Mutating a minibinder against a Rhodopirellula protein disulfide-isomerase

The target is a protein disulfide-isomerase from Rhodopirellula, possibly just one domain of it.

Target sequence: MAAMTVFIGLVSSTASAEMPIIGKVVSSLSASKVARPSATELVSADTPMWHDDFDSGWAAARRSGRPMLIFITSEDCRFCDAMKQNTFCDASIRSRLANGFVPIILRPDTNPNILARIPVTTYPTTLLAVPRGKVIAHRVGYQPPDRLHELLGLAPSSPN

Starting binder: NEELEFSEELLERLMREYLLAMVAAFENPTEEAEEAADFYFDRLNAYLERNKDKITDETLERALRSMSRYIRKVGNPDAAQRFKINIFFWRIMR

The two are predicted to dock like this:
């Protein structure tokens, strides 16, 4: 088998990182100190606020009347990681979640007691629930963006 | 310590009524079926909340074991999964 792989191209990328970029690190220009407000304004409209504490997410849902999207994960879960990177990083999914839902992630390190008790054995599992505490739809396994949009479409909303 | 009103037999009956209504809506989603499922869910939830100090995970698991033949007769594993999630979801949300 040839040792020549696609990874040879990665060596070229490393060489560009050796340049000292002192101008960006050394803030001798006052303008670089105030860049934060602009970045926040550009991202805030399309950045959903994920809850990693179930109680805080449920309280937010009751206050807003918005349905909850509950993403249930496990340790060492490749499909959970793939869903985070592909589906939840998708711009249309992020915008829809930021504007219509309360997204909640349940992880073993932040919600061990819930995960030990819920009757879910396949990960990831995604639940759609209304603020009064009823799960109205669920999906088992990896959901690409189009499938998650279908799930989100099941949420009751204001009649339009 | 009066146990007026709490009965595991009544809990099982309310759970069974909700299961039937939820499965009917799951398999044949009409507005009437969805409204019935909501009604029985809310009745079950009210009973669970009124008796929350007496209800543990073991209480819920006993009720599920007691109705296991009935759950199997439904013959819809996805609906049974959602029913079980909703039973324990009430516990988690409290």
């Amino acid at each position: 088998m040839a040792a020549m792989t696609v990874f040879i191209g990665l060596v070229s990328s490393t060489a560009s990182a050796e340049m000292p970029i002192i101008g960006k690190v050394v803030s001798s220009l006052s303008a670089s100190k105030v860049a934060r407000p602009s970045a926040t304004e550009l991202v805030s409209a399309d950045t959903p606020m994920w809850h990693d504490d179930f109680d805080s997410g449920w309280a937010a849902a009751r206050r807003s009347g918005r349905p909850m999207l509950i993403f249930i994960t496990s340790e060492d879960c490749r499909f959970c990681d793939a869903m985070k990177q592909n589906t939840f990083c998708d711009a249309s999914i992020r915008s829809r979640l930021a504007n219509g839902f309360v997204p909640i992630i349940l992880r073993p390190d932040t919600n061990p007691n819930i995960l030990a008790r819920i009757p879910v054995t396949t990960y990831p599992t995604t639940l759609l629930a209304v603020p009064r505490g009823k799960v109205i739809a669920h999906r088992v396994g990896y959901q690409p963006p189009d499938r998650l949009h279908e799930l989100l479409g099941l949420a009751p909303s204001s009649p339009n | 310590n009066e146990e007026l009103e709490f009965s595991e037999e009544l809990l099982e009956r309310l759970m069974r009524e909700y299961l039937l209504a939820m499965v009917a809506a799951f398999e044949n989603p009409t507005e009437e079926a969805e409204e019935a499922a909501d009604f029985y869910f809310d009745r079950l939830n009210a009973y669970l909340e009124r008796n929350k100090d007496k209800i543990t995970d073991e209480t819920l698991e006993r009720a599920l074991r007691s109705m296991s033949r009935y759950i199997r007769k439904v013959g819809n594993p996805d609906a049974a999964q959602r029913f079980k999630i909703n039973i324990f979801f009430w516990r988690i949300m409290r």

All structures and effects on binding described here are computed, not measured.

Problem: Binder F89, on helix 4, rests against target F54, I70, A129, G133 and V135. What does F89N do?

Solution: The mutation is predicted to be deleterious. N89 hydrogen bonds to the backbone of target G133, which probably cannot make up for removing a large ring from a hydrophobic patch. The starting design remains the current lead.

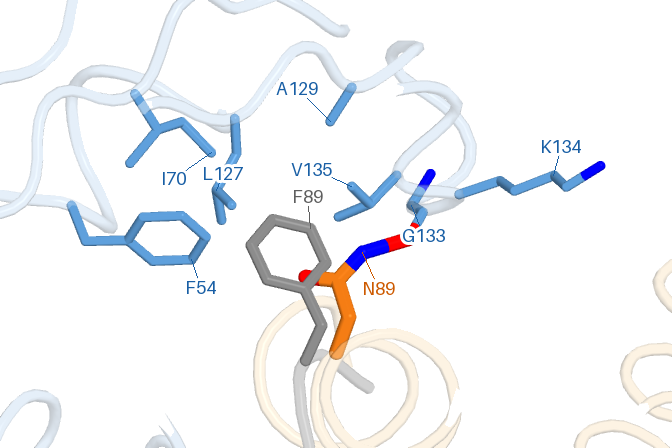
F89N near target F54, I70 and V135, with the old side chain gray, the new one orange and target residues blue. The close-ups each come from a single predicted structure, whose polar contacts are dashed; the text follows the consensus of the predictions, so the two can differ.

Problem: Binder R91, also on helix 4, lies close to the positively charged target R117. How does R91L fare?

Solution: This mutant is predicted to bind more tightly and becomes the current lead. L91 only grazes R117, while binder F88 gains contact with target I114 and R117. Relief of charge repulsion is the likely benefit.

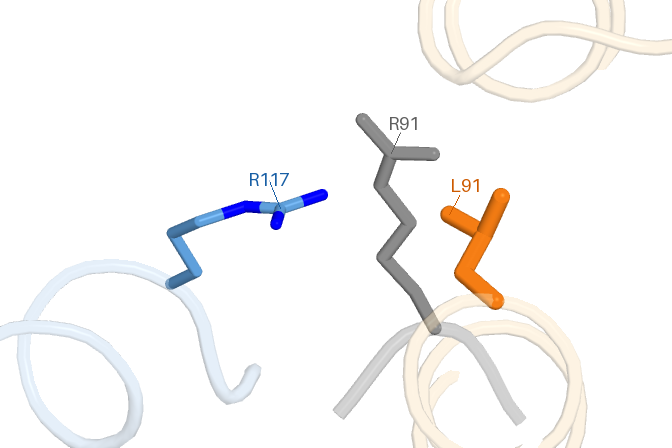
R91L beside target R117.

Problem: Binder R82 touches target A137 and hydrogen bonds to H138 and the I136 backbone. Binder F89 now contacts target F54, I70, I118, L127 and V135. What happens with R82L plus F89V?

Solution: By the model, the pair is less likely to bind and is dropped. L82 trades the hydrogen bonds for packing against target V135, A137 and H138, and V89 scarcely reaches G133 and V135. This mutant alone cannot apportion the loss.

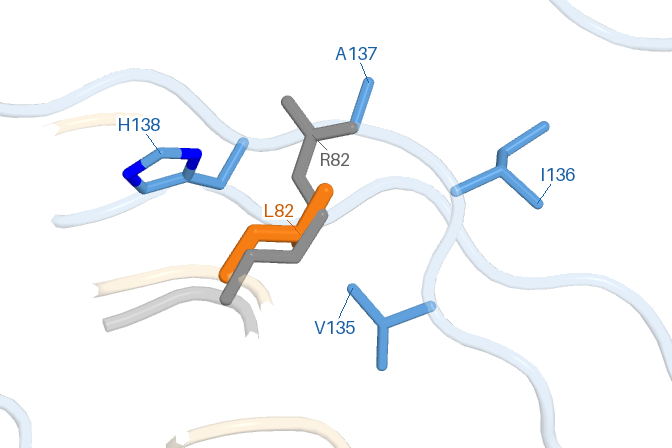
R82L with target V135, I136, A137 and H138.

Problem: What if F89V is made alone, replacing the binder ring that lies among target F54, I70 and L127?

Solution: Predicted binding is much weaker, so the current lead stays. V89 touches only target G133 and V135, and seems too short to fill the patch. Since the double mutant suffered less, R82L may have softened the damage.

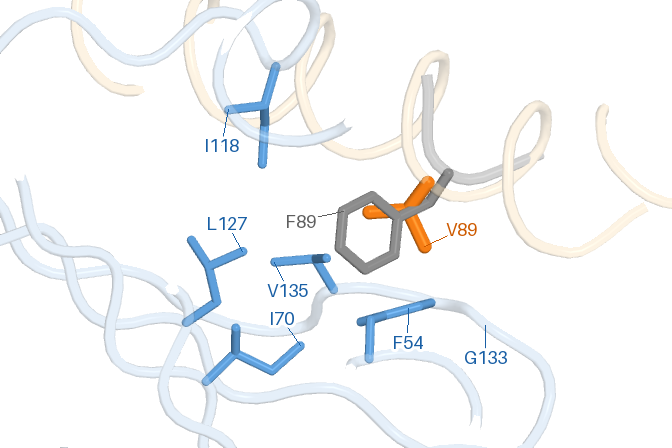
F89V among target F54, I70, I118, L127 and V135.

Problem: In the current lead, binder E61 on helix 3 forms a salt bridge with target R117. What is the effect of E61A?

Solution: The model finds it deleterious, and it is not kept. A61 has no stable contact, and binder F88 loses touch with target I114 and R117. As with R91L, the charge around R117 appears to matter.

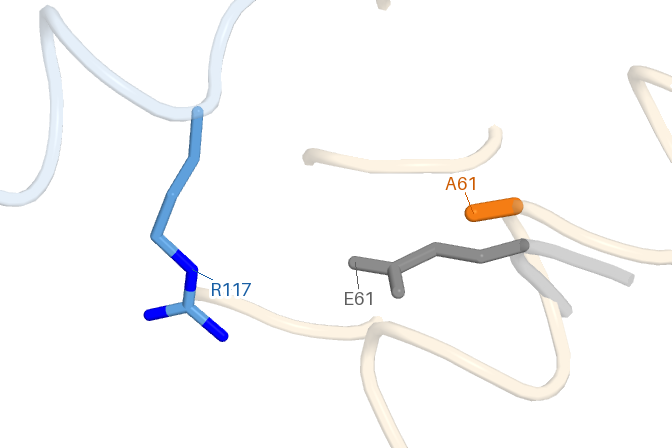
E61A and target R117.

Problem: On helix 4, binder Q81 hydrogen bonds to target H138 and the P119 backbone, while I85 nestles against target P119, V120, L127 and V135. How do Q81V and I85S do together?

Solution: The mutant is far less likely to bind, by the model, and is discarded. V81 touches H138 without hydrogen bonding, S85 only brushes its neighbors, and binder D57 loses its salt bridge to target R117. Lost hydrogen bonds and lost hydrophobic bulk could both contribute.

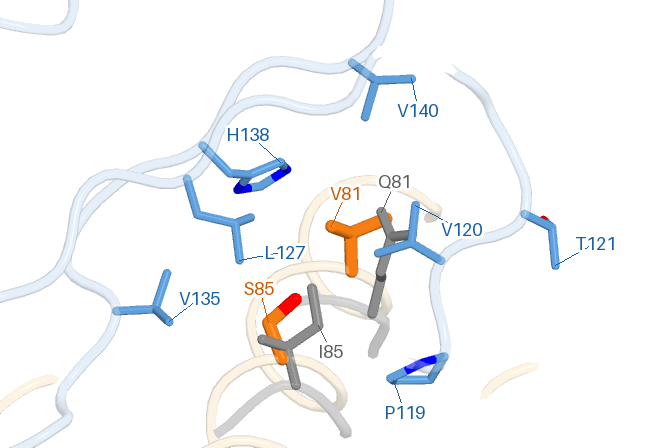
Q81V and I85S near target P119, V120, L127, V135 and H138.

Problem: Binder N86 touches target V135 and hydrogen bonds to its backbone, next to the hydrophobic contacts of binder I85. What comes of I85S with N86H?

Solution: The pair is predicted to be strongly deleterious and is rejected. The model cannot place the binder reliably, so there are no new contacts to interpret. I85S is a suspect, being shared with the previous mutant, but it is never tested alone.

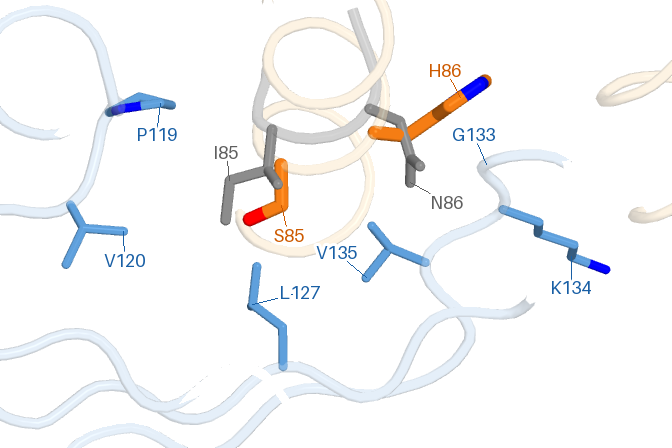
I85S and N86H with target P119, V120, L127 and V135.

Problem: Binder A37, on helix 2, makes no lasting contact with the target. What does A37D do?

Solution: A predicted gain in binding makes this the current lead, now carrying R91L and A37D. D37 forms a salt bridge with target K134, and binder D38 gains one with target R132. The extra acid probably complements this positively charged loop.

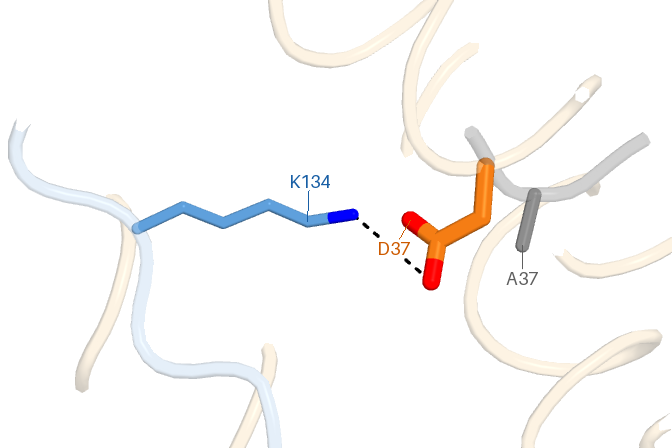
A37D next to target K134.

Problem: Binder R82 still touches target A137 and hydrogen bonds to I136 and H138, and now also sits near target R139. How does R82A fare?

Solution: It is predicted to bind more weakly and is set aside. A82 makes only faint contact with H138. Removing the charge near R139 apparently does not repay the loss of both packing and hydrogen bonds.

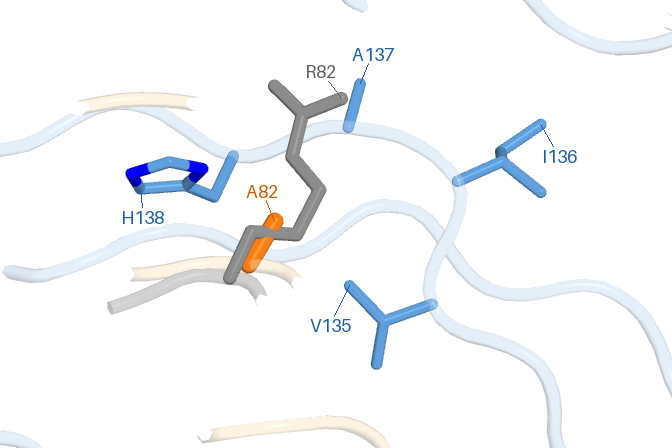
R82A with target V135, I136, A137 and H138.

Problem: Binder F41, on helix 2, lies against target K134, and I92, on helix 4, against target F54 and I114. What happens with F41H and I92Y?

Solution: Together they are predicted to be neutral, leaving the current lead in place. The binder shifts, but H41 and Y92 keep the same partners. Both may be tolerated, or their effects may cancel.

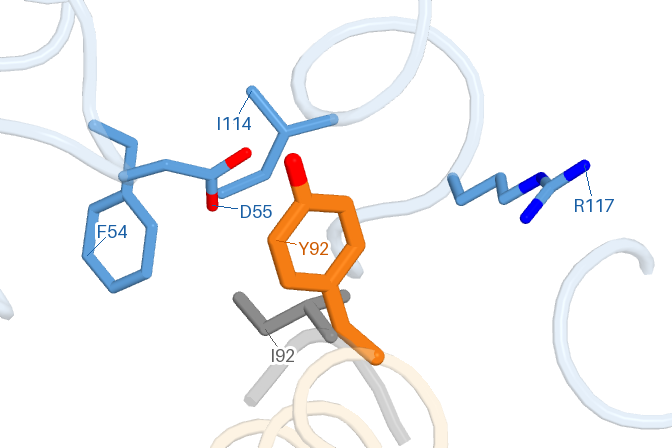
I92Y near target F54, D55, I114 and R117.

Problem: What does R82P do, given that the binder's arginine engages target I136, A137 and H138?

Solution: The model predicts much weaker binding, and the mutation is dropped. P82 touches only H138, while binder I85 loses target V120 and binder F89 loses target A129 and G133. Proline lacks a backbone NH and may distort helix 4, disturbing these neighbors.

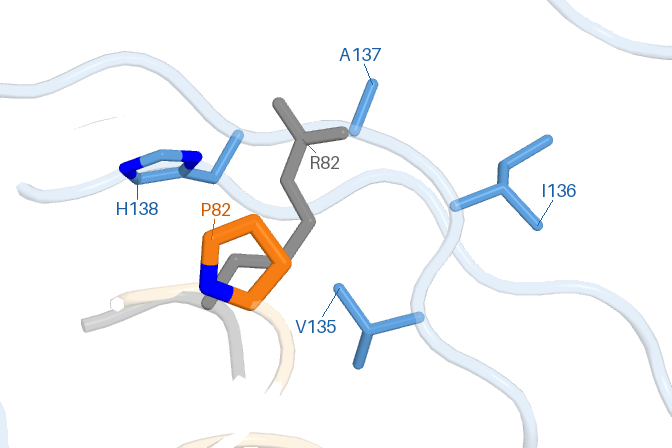
R82P with target V135, I136, A137 and H138.

Problem: The ring of binder F41 leans on target K134. What is the effect of F41Q?

Solution: It is strongly deleterious in the model and is not adopted. Q41 still touches K134 and even adds a hydrogen bond, so the contacts do not readily explain the drop. Perhaps a ring suits the lysine's long chain better, which would fit the neutral mutant containing F41H.

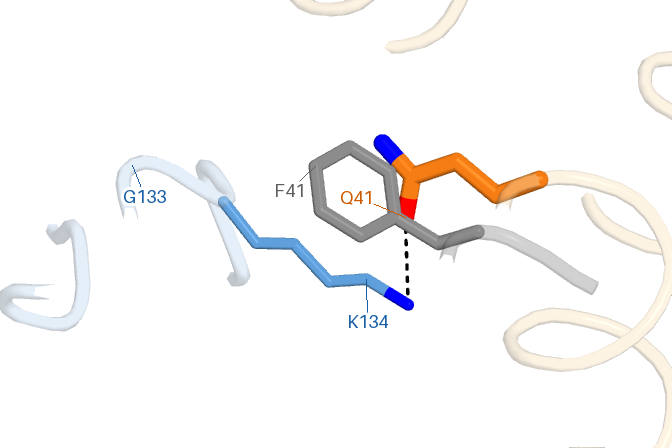
F41Q beside target G133 and K134.

Problem: Binder S66, on helix 3, has no consistent target partner. How does S66A do?

Solution: Predicted binding is essentially unchanged, and so is the current lead. A66 likewise stays clear of the target. Binder Q81 regains a hydrogen bond to target H138, to no evident benefit.

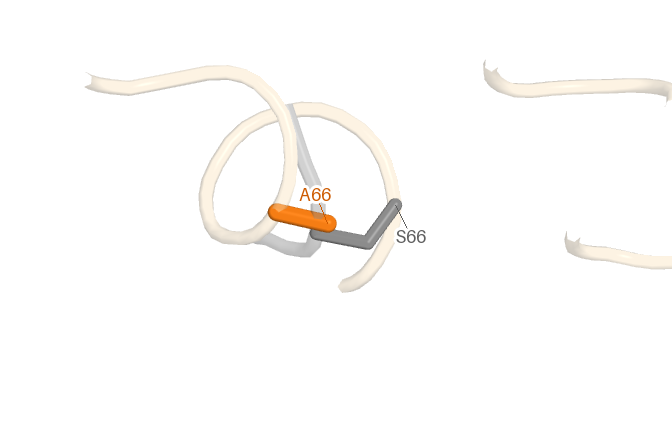
S66A, with no target residue close enough to draw.

Problem: Binder Q81 hydrogen bonds to the backbone of target P119, and binder R82 engages target I136, A137 and H138 near R139. What comes of Q81H with R82L?

Solution: The combination is predicted to be beneficial, and both mutations join the current lead. H81 keeps the P119 bond and both touches and hydrogen bonds to H138. L82 lies along target V135, A137 and H138, with no charge to repel R139. Leucine plausibly supplies packing that alanine and proline cannot, though the gain cannot be assigned to either mutation alone.

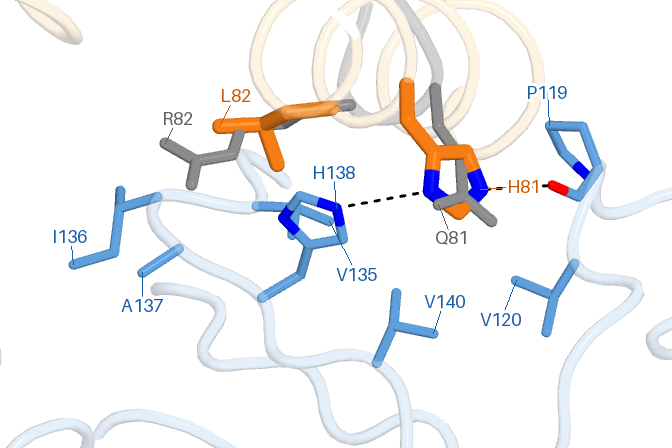
Q81H and R82L near target P119, V135, A137 and H138.

Problem: Binder I85 contacts target P119, V120, L127, V135 and H138, and binder I92 contacts target F54, I114 and I118. What do I85V and I92L do together?

Solution: The model rates this mutant less likely to bind, so it is not kept. V85 retains only L127 and V135, and L92 loses I118. These conservative swaps probably loosen the fit, although their separate effects are unknown.

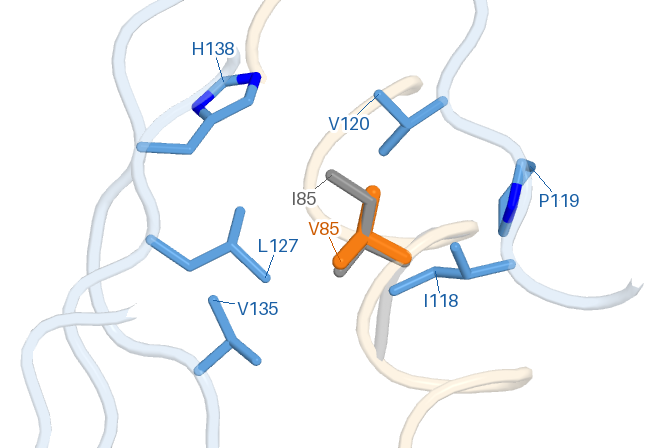
I85V among target P119, V120, L127, V135 and H138.

The best design carries A37D, Q81H, R82L and R91L. It is predicted to bind much more tightly than the starting design, with a confidently modelled interface.

Final binder: NEELEFSEELLERLMREYLLAMVAAFENPTEEAEEADDFYFDRLNAYLERNKDKITDETLERALRSMSRYIRKVGNPDAAHLFKINIFFWLIMR

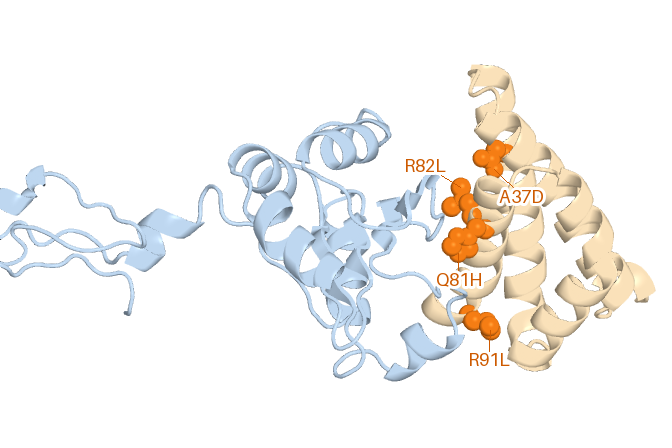
The final complex, with the target pale blue, the binder pale orange and the mutated side chains as orange spheres.

The predictions favor a hydrophobic face on binder helix 4: a large ring at 89 against target F54, I70 and V135, flanked by isoleucines at 85 and 92, though those two are only tested in double mutants. Binder F88 and M93 extend that face, and N86 hydrogen bonds to the target backbone. Near target H138, the favored pairing is a hydrogen-bonding histidine at binder 81 with leucine at 82.

Around this core, the model prefers acids facing the target's positive charges: binder D37, D38 and D42 toward K134 and R132, and binder D57 and E61 toward R117. A ring at binder 41 also appears to suit K134. The predictions argue against arginine at 91, alanine at 61, alanine or proline at 82, and smaller side chains at 89 and probably 85. At 41 and 89, a new hydrogen bond does not compensate for a lost ring.